# Antibody mutations at the interface with 6-carboxy-5,6,7,8-tetrahydropterin synthase

Target sequence: MYAVEVRDHIMIAHSFKGAVFGPAQALHGATFVIDAAIMADTLDANAVVVDIGRAHEVLKGVLEPLNYKNLDTIPELAGKNTTTEFLTRHVYDRLAEAARDGKLGREGRDLKAIRVTISESHLARAWYEAPLWPGA

Starting antibody Fv: VH: EVQLVQSGAEVKKPGESLKISCKGSGYTFTDYLIGWVRQMPGKGLEWMGIIFPEDSYTRYSPSFQGQVTISADKSITTAYLQWSSLKASDTAMYYCARLKLGESSLDLDLWGQGTLVTVSS VL: DIVMTQTPLSSPVTLGQPASISCRSSQSINPESAFTGVSWLQQRPGQPPRLLIYETSKRASGVPDRFSGSGAGTDFTLKISRVEAEDVGVYYCMQFYNEAATFGGGTKVEIK

In silico complex, binder last:
């Protein structure tokens, strides 16, 4: 299977609830690097999975509501622990919707899966990967 | 030691090109944004723009958009500021600085020593 | 975007006496935004700037306790309780917002 990957970043503040999080229970900043891999079994007529410029624009649009925000104040995220793992699924869901709707510049049925990887530092990353069409 | 070390002073003529450097050491270079700041002789600080070396994202101040190029080479932990054609009004001290996240602020916590650029006929 | 206005432009101070520097931003910080604190920088003669105060009121590492920051909304203040000879230089307020730093015009502190 082929993949093309695009990268962007966000800078946010957030806090976590629960004694297990220690100092992260206080409001703190983080820079997240986001990699979105779009996967297909075939290349299109231009011999690409999707146009990289278009994929990057879609990723940026998904990330813009989060960038430079205190995530604790965003209504759909309020009260949740916005861990690196949690955010991989949050970004995946919005990219997957865009892909199914053809917004990546290719018919959604021609794409197989998306993986979202988020790095909080050079030392660790988390990812979520799922097929675009369940039951495949 | 955590530091930003800039290239040495430059004396140039109008119309010449120039690329000055800012090397980070003692920390993970790709974890931080690098900003460029101009200080004209006897004047205050002016923001020029930023780069995130990890993904090469750049954002320029409107006053500097199209006037300079900001770039980085993360393999040698170095950021750059570049002119294709210098003007006499480019005569200034140029600083690089690291942006560090605090609890609720972004701070210029680490500064290079500065690079004096003199442009005269 | 944001304009930071500092007063006074020059603050000549008798050694051992207090100094107070004011900084006003053109907009109040949006509570939804991250990274809304004001920073203060010190630039001694012939040196690069250094961070003094971050998050409006927190001293950076190695900064003496005679320096203090305060403020809210659009009005911020840096105070030096007892000016020493090493405090001579130019002080800048700064706010990072919308991917850009905005600096105040600077206040020169000098011994009279």
């Amino acid at each position: 299977m082929y993949a093309v990957e695009v990268r962007d970043h966000i800078m946010i503040a957030h806090s976590f609830k629960g004694a297990v999080f220690g100092p992260a229970q206080a409001l703190h900043g983080a820079t997240f690097v986001i990699d979105a891999a779009i996967m297909a079994d075939t290349l299109d007529a231009n011999a690409v999975v999707v146009d990289i410029g278009r994929a990057h624009e879609v990723l940026k649009g998904v990330l813009e509501p989060l960038n430079y925000k205190n995530l604790d104040t965003i209504p759909e995220l309020a009260g949740k622990n916005t861990t690196t793992e949690f955010l991989t699924r949050h970004v995946y869901d919005r990219l997957a919707e865009a892909a199914r709707d053809g917004k990546l510049g290719r018919e959604g049925r021609d794409l197989k899966a998306i993986r979202v990887t988020i790095s909080e530092s050079h030392l660790a990353r988390a990812w979520y990967e799922a097929p675009l069409w369940p039951g495949a | 030691e955590v530091q930003l070390v800039q290239s040495g002073a430059e004396v140039k003529k109008p119309g010449e090109s120039l690329k000055i450097s800012c090397k980070g050491s003692g920390y993970t270079f790709t974890d931080y944004l690098i900003g460029w700041v101009r200080q004209m002789p006897g004047k205050g600080l002016e923001w020029m723009g930023i780069i995130f070396p990890e993904d090469s994202y750049t954002r320029y101040s409107p006053s500097f958009q199209g006037q300079v190029t900001i770039s980085a080479d993360k393999s040698i932990t170095t950021a750059y500021l570049q002119w294709s054609s210098l003007k006499a009004s480019d005569t200034a001290m140029y600083y690089c600085a690291r942006l560090k996240l605090g609890e609720s602020s972004l701070d210029l916590d680490l500064w290079g020593q500065g690079t004096l650029v003199t442009v005269s006929s | 975007d944001i304009v930071m206005t500092q007063t006074p432009l020059s603050s000549p101070v008798t050694l051992g006496q207090p100094a107070s520097i004011s900084c006003r931003s053109s907009q109040s910080i949006n509570p939804e935004s991250a990274f809304t604190g004001v920073s203060w920088l010190q630039q001694r003669p012939g040196q690069p700037p250094r961070l003094l105060i971050y998050e409006t009121s927190k001293r950076a590492s190695g900064v003496p306790d005679r320096f203090s920051g305060s403020g809210a909304g659009t009005d911020f203040t840096l105070k030096i309780s007892r000016v020493e000879a090493e405090d001579v230089g130019v002080y800048y307020c700064m706010q990072f917002y919308n991917e850009a730093a905005t600096f105040g015009g600077g206040t020169k502190v000098e011994i009279k």

The site on the synthase spans strand residues R7 to A13 and G29 to V33, plus loop residues Y68 to N70 and H122. The heavy chain covers the strands and target H122. The light chain meets the Y68 loop, and both chains reach target M11. Numbering is sequential along each chain.

All structures and binding effects here are model predictions, so experiments might show otherwise. Each trial starts from, and is compared with, the best design so far, and only improvements are carried forward.

## Trial 1

Q: What does light E32L do?

A: It is expected to reduce affinity greatly. Light E32 makes a backbone hydrogen bond with target N70, and the variant cannot be placed reliably. Leucine could make the same bond, so that contact does not explain the loss.

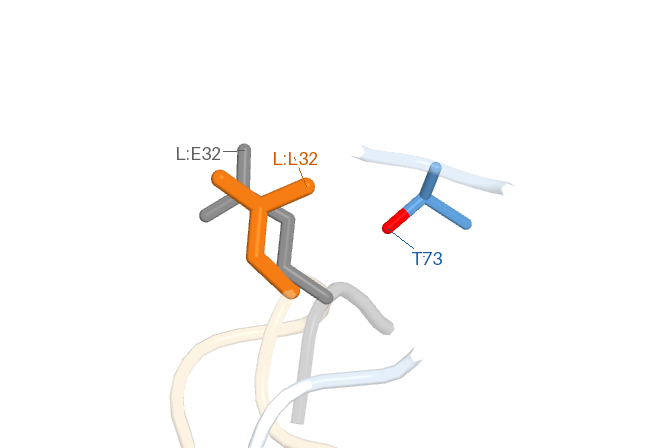
Light E32L near target T73, with the old side chain gray, the new one orange and the target blue. Each close-up shows one of several predicted models, with close polar atoms joined by dashes; the text follows the consensus of the predictions, so the two can differ.

## Trial 2

Q: How does heavy D55Y/G102W with light E99F fare?

A: Predicted binding is sharply reduced. Heavy D55 and light E99 hydrogen-bond to target H9 and Y68 respectively, while heavy G102 grazes target G29. The variant has no dependable structure. Lost polar contacts or aromatic crowding may be responsible.

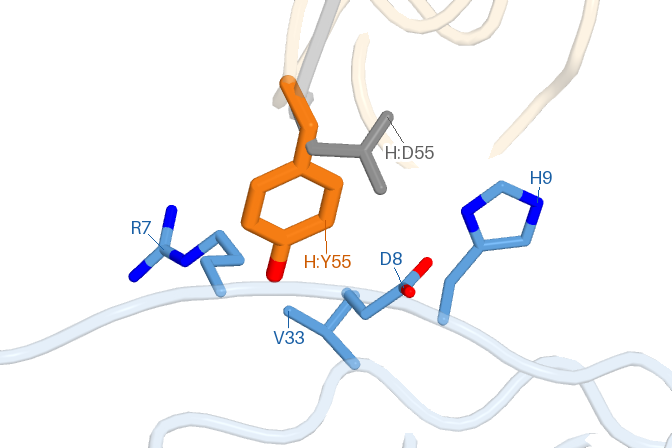
Heavy D55Y laid onto the earlier design's pose, with target R7, D8, H9 and V33.

## Trial 3

Q: What follows from heavy F52I/L101Y with light S33K?

A: The variant is predicted to bind far worse. Heavy F52 rests on target H9, T31 and V33, heavy L101 on target M11, G29 and A30, and light S33 lies at the rim. The new contacts are uncertain. Reshaping both hydrophobic side chains may spoil their fit, but no mutation can be singled out.

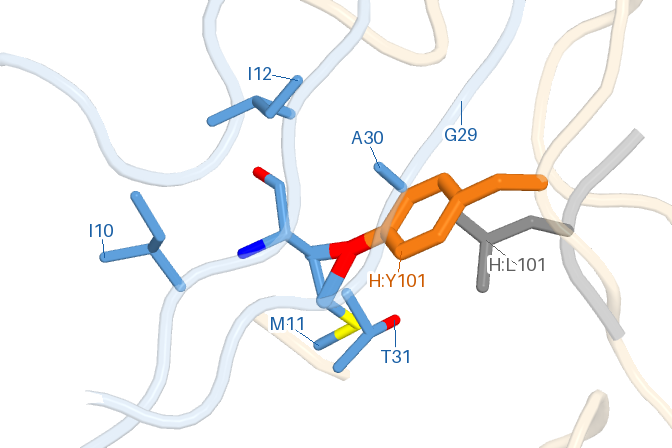
Heavy L101Y with target I10 to I12 and G29 to T31.

## Trial 4

Q: What is the effect of heavy F52Y?

A: Predicted binding is reduced. Phenylalanine lies against target H9, T31 and V33, whereas the tyrosine variant has no clear placement. Its hydroxyl may be hard to fit or bury there.

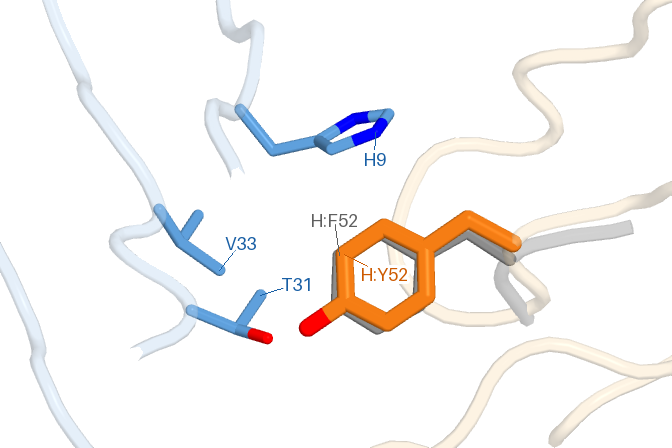
Heavy F52Y with target H9, T31 and V33.

## Trial 5

Q: How does light E32Q fare?

A: Predicted binding is essentially unchanged. Glutamine keeps the backbone bond to target N70, and light A34 gains contact with target I12. The negative charge appears dispensable in this design.

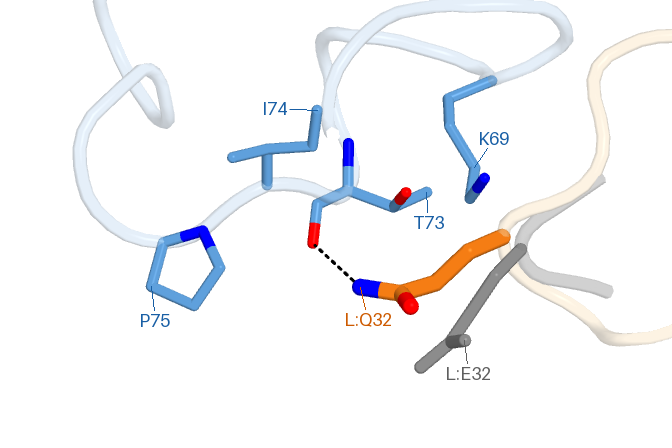
Light E32Q with target K69, T73, I74 and P75.

## Trial 6

Q: What does light S33G do?

A: It is expected to reduce affinity. Serine only brushes target Y68 and N70, and the variant's contacts are unresolved. Glycine may loosen the loop, whose neighboring backbone hydrogen-bonds to those same residues.

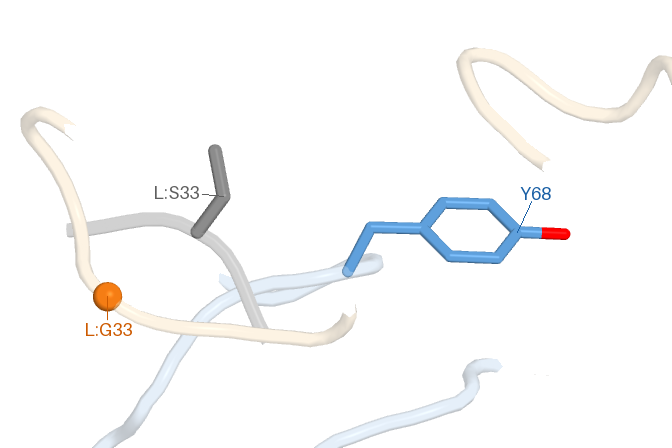
Light S33G with target Y68.

## Trial 7

Q: What happens with heavy F52M?

A: Predicted binding is greatly reduced. The ring covers target H9, T31 and V33, and methionine yields no trustworthy complex. A flexible chain probably substitutes poorly for a flat face against these strands.

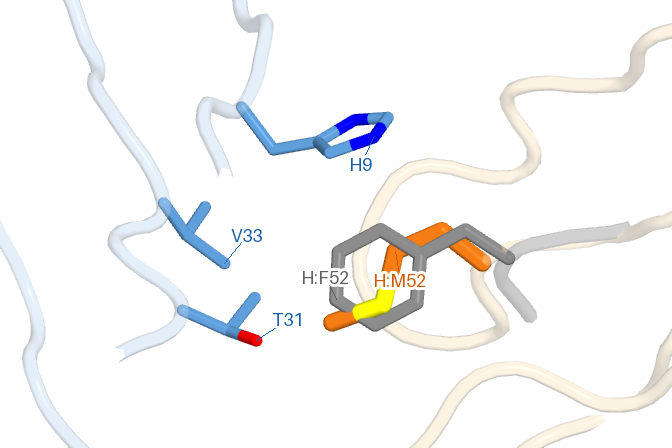
Heavy F52M with target H9, T31 and V33.

## Trial 8

Q: What is the effect of light E32D?

A: Expected affinity stays about the same. The shorter aspartate preserves the backbone bond to target N70. Since glutamine is also tolerated and leucine is not, the position seems to prefer polar side chains.

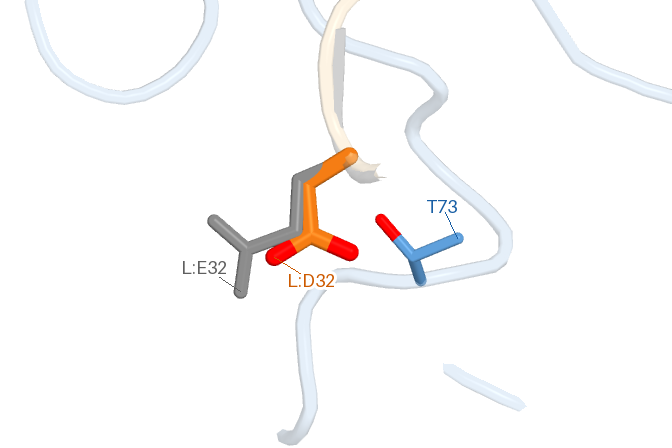
Light E32D near target T73.

## Trial 9

Q: How does light S33Y fare?

A: It is predicted to bind better and is carried forward. Where serine skims target Y68 and N70, tyrosine lies against target K69. The gain plausibly comes from covering the hydrocarbon part of that lysine.

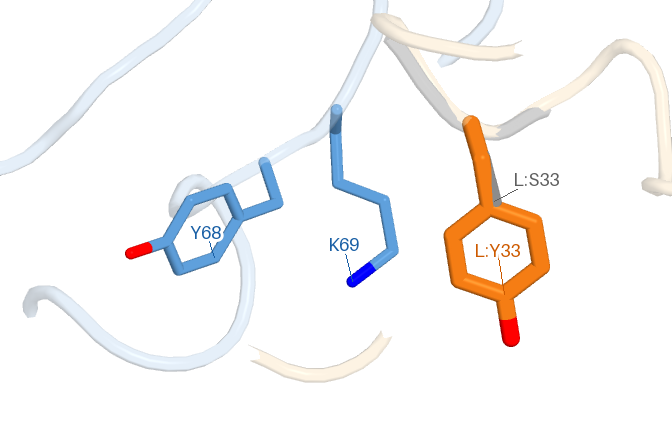
Light S33Y with target Y68 and K69.

## Trial 10

Q: What follows from heavy L101P/G102D/L106W?

A: These mutations are expected to reduce affinity severely. Heavy L101 and L106 both contact target M11, while heavy G102 grazes target H28 and G29. No reliable arrangement emerges afterward. Adding proline and removing glycine may distort CDR-H3, and tryptophan may crowd it, but these effects cannot be separated.

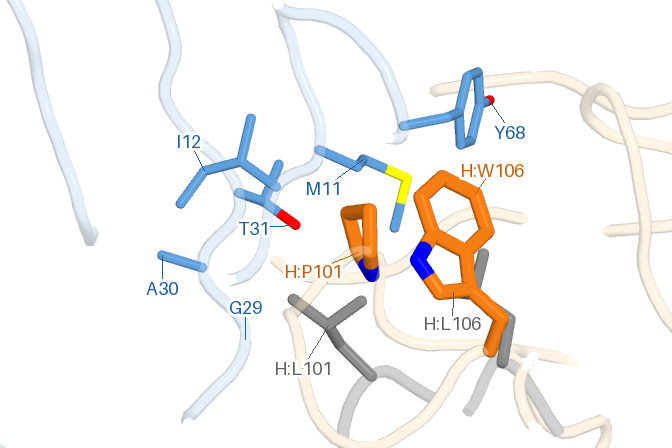
Heavy L101P/L106W laid onto the earlier design's pose, with target M11, I12, G29 to T31 and Y68.

## Trial 11

Q: What does light F35L do?

A: The variant is predicted to bind worse. Phenylalanine spans target M11, I12 and Y68, whereas leucine retains only Y68. The smaller side chain apparently cannot bridge strand and loop.

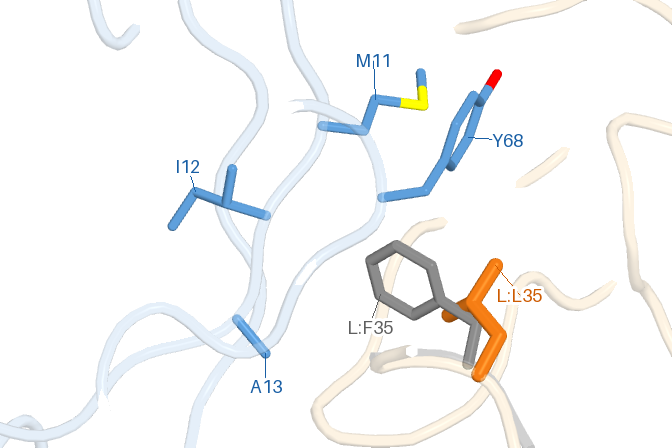
Light F35L with target M11, I12, A13 and Y68.

## Trial 12

Q: What happens with heavy L33W?

A: Predicted binding is improved, and the mutation is kept. Leucine touches only target M11. Tryptophan covers target H9, M11 and T31 and hydrogen-bonds to T31, so its broad ring and NH probably suit this partly polar patch.

Nearby, heavy L99 reaches target M11. Heavy D55 takes over the salt bridge to target R7 from heavy E54 and escapes the like charge of target D8, while heavy E54 leaves target V33.

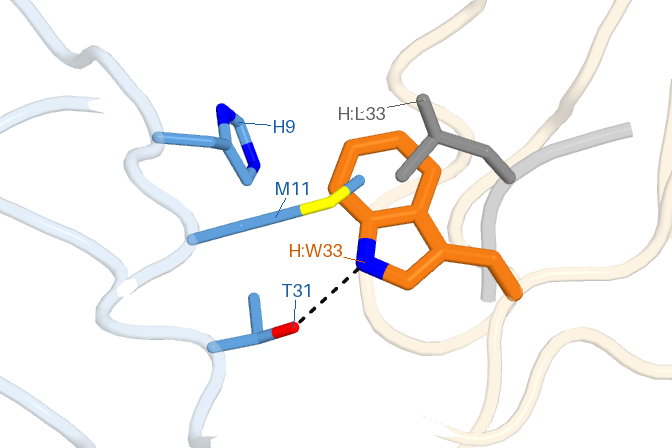
Heavy L33W with target H9, M11 and T31.

## Trial 13

Q: How does heavy W33T with light E32Q/A34Q fare?

A: It is predicted to bind far worse. In the best design so far, heavy W33 covers the strands, light E32 now forms a salt bridge with target K69, and light A34 sits against target Y68 to N70. The variant's geometry is uncertain. Losing the ring, losing the charge or crowding the loop could each contribute.

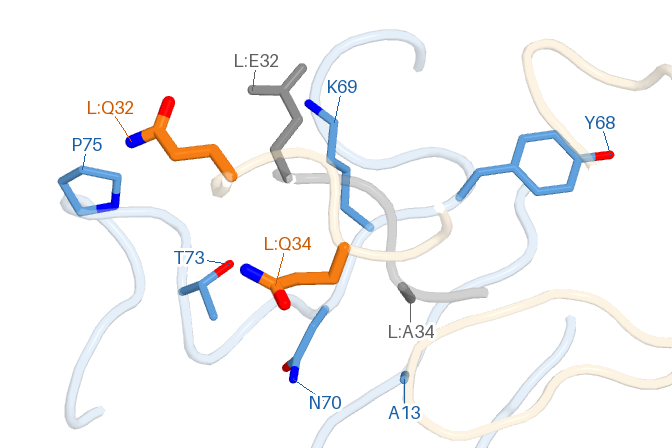
Light E32Q/A34Q with target A13, Y68 to N70, T73 and P75.

## Trial 14

Q: What follows from heavy E103F with light E32D/F35V?

A: Predicted binding is strongly reduced. Beforehand, heavy E103 touches target L27, light E32 pairs with target K69, and light F35 contacts target M11 to A13, G29 and Y68. The new contacts cannot be assigned. Trial 11 makes loss of the light F35 ring a suspect, though the other mutations may matter too.

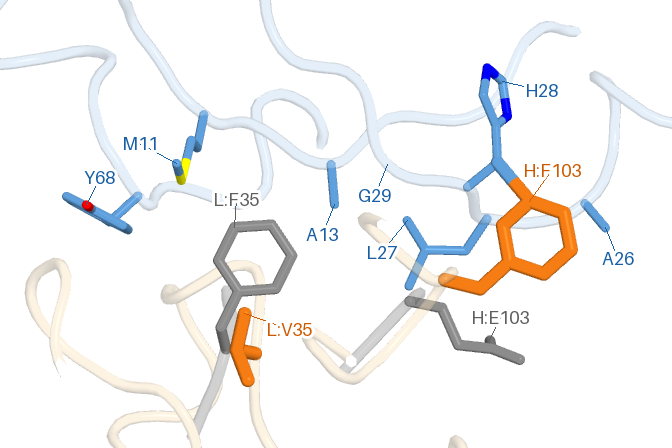
Light F35V and heavy E103F with target M11, A13, A26 to G29 and Y68.

## Trial 15

Q: What is the effect of light G37A?

A: Predicted binding is about level, so glycine stays. Neither residue consistently touches the target. Light E32 regains its backbone bond to target N70, perhaps offsetting the contacts that heavy L101 loses with target T31 and light F35 with target Y68.

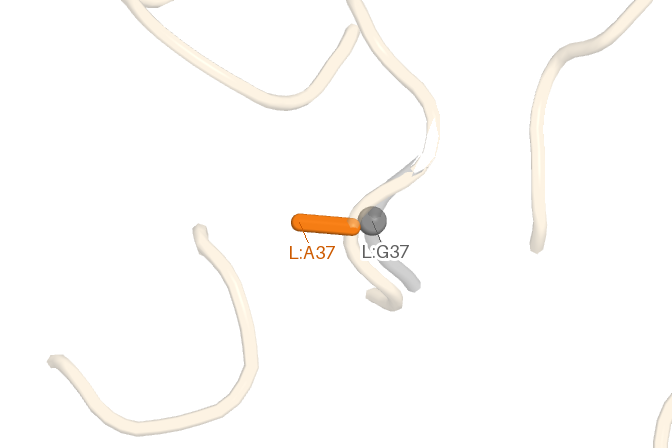
Light G37A, with no target residue close enough to draw.

## Trial 16

Q: What does heavy F52L do?

A: It is expected to reduce affinity. Phenylalanine presses on target T31 and V33, which leucine scarcely reaches. Together with the tyrosine and methionine results, this suggests a preference for an unsubstituted aromatic ring.

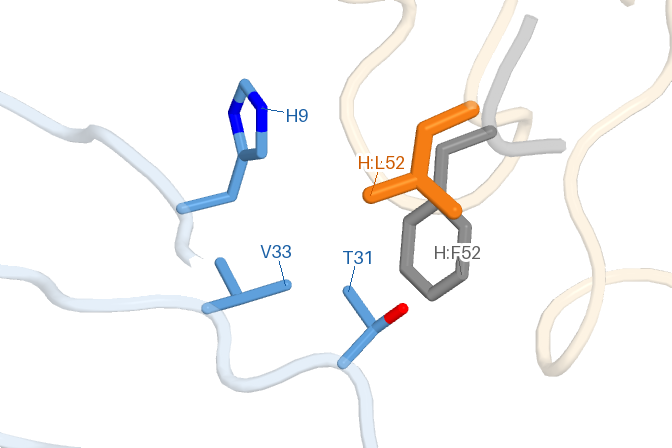
Heavy F52L with target H9, T31 and V33.

## Trial 17

Q: How does heavy E54D/L106I with light Y33Q fare?

A: The combination is expected to enhance affinity and is kept. Heavy I106 settles against target M11, which leucine only grazes. Light Q33 keeps tyrosine's contact with target K69 but not Y68. Heavy D54 has no lasting contact, where glutamate brushes target H122.

Light E32 recovers its backbone bond to target N70, while heavy L99 and L101 lose contact with target M11 and T31 respectively. The isoleucine's fit may help, but no single mutation can take the credit.

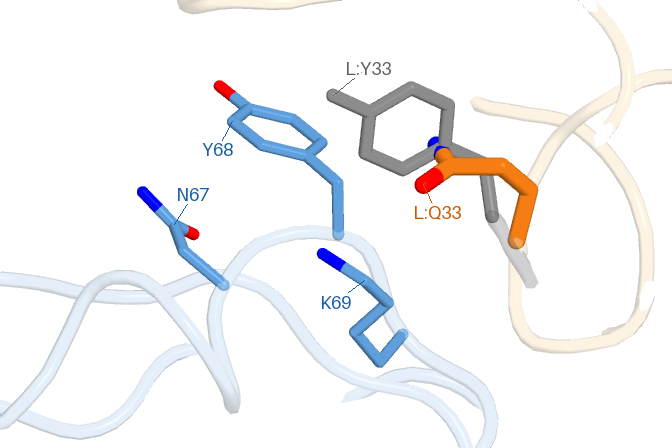
Light Y33Q with target N67, Y68 and K69.

## The final design and what the target wants

The best design overall carries heavy L33W/E54D/L106I and light S33Q, and is predicted to bind far better than the start.

Final sequence: VH: EVQLVQSGAEVKKPGESLKISCKGSGYTFTDYWIGWVRQMPGKGLEWMGIIFPDDSYTRYSPSFQGQVTISADKSITTAYLQWSSLKASDTAMYYCARLKLGESSIDLDLWGQGTLVTVSS VL: DIVMTQTPLSSPVTLGQPASISCRSSQSINPEQAFTGVSWLQQRPGQPPRLLIYETSKRASGVPDRFSGSGAGTDFTLKISRVEAEDVGVYYCMQFYNEAATFGGGTKVEIK

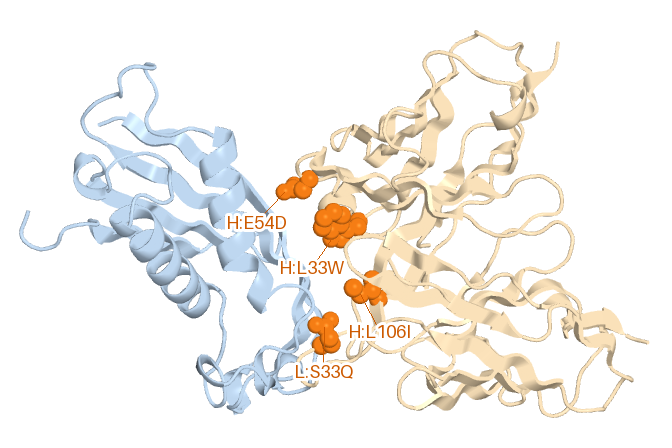
The whole final complex, with the target pale blue, the binder pale orange and side chains that differ from the start as orange spheres.

The predictions favor aromatic rings over the strands: heavy W33 on target H9, M11 and T31, heavy F52 on target T31 and V33, and light F35 bridging target M11 and Y68. Aliphatic heavy L101 and I106 add to the hydrophobic cover of target M11.

At the rim, the favored design is polar. Heavy D55 engages target R7 and H9, and heavy D31 hydrogen-bonds to target H122, although neither is tested alone. Along target Y68 to N70, the predictions favor backbone hydrogen bonds, a polar residue at light 32 and a neutral side chain at light 33 long enough to reach target K69.

They argue against replacing heavy F52, shrinking light F35, and placing leucine at light 32 or glycine at light 33. Drastic changes to several contacting residues at once are also predicted to bind much worse.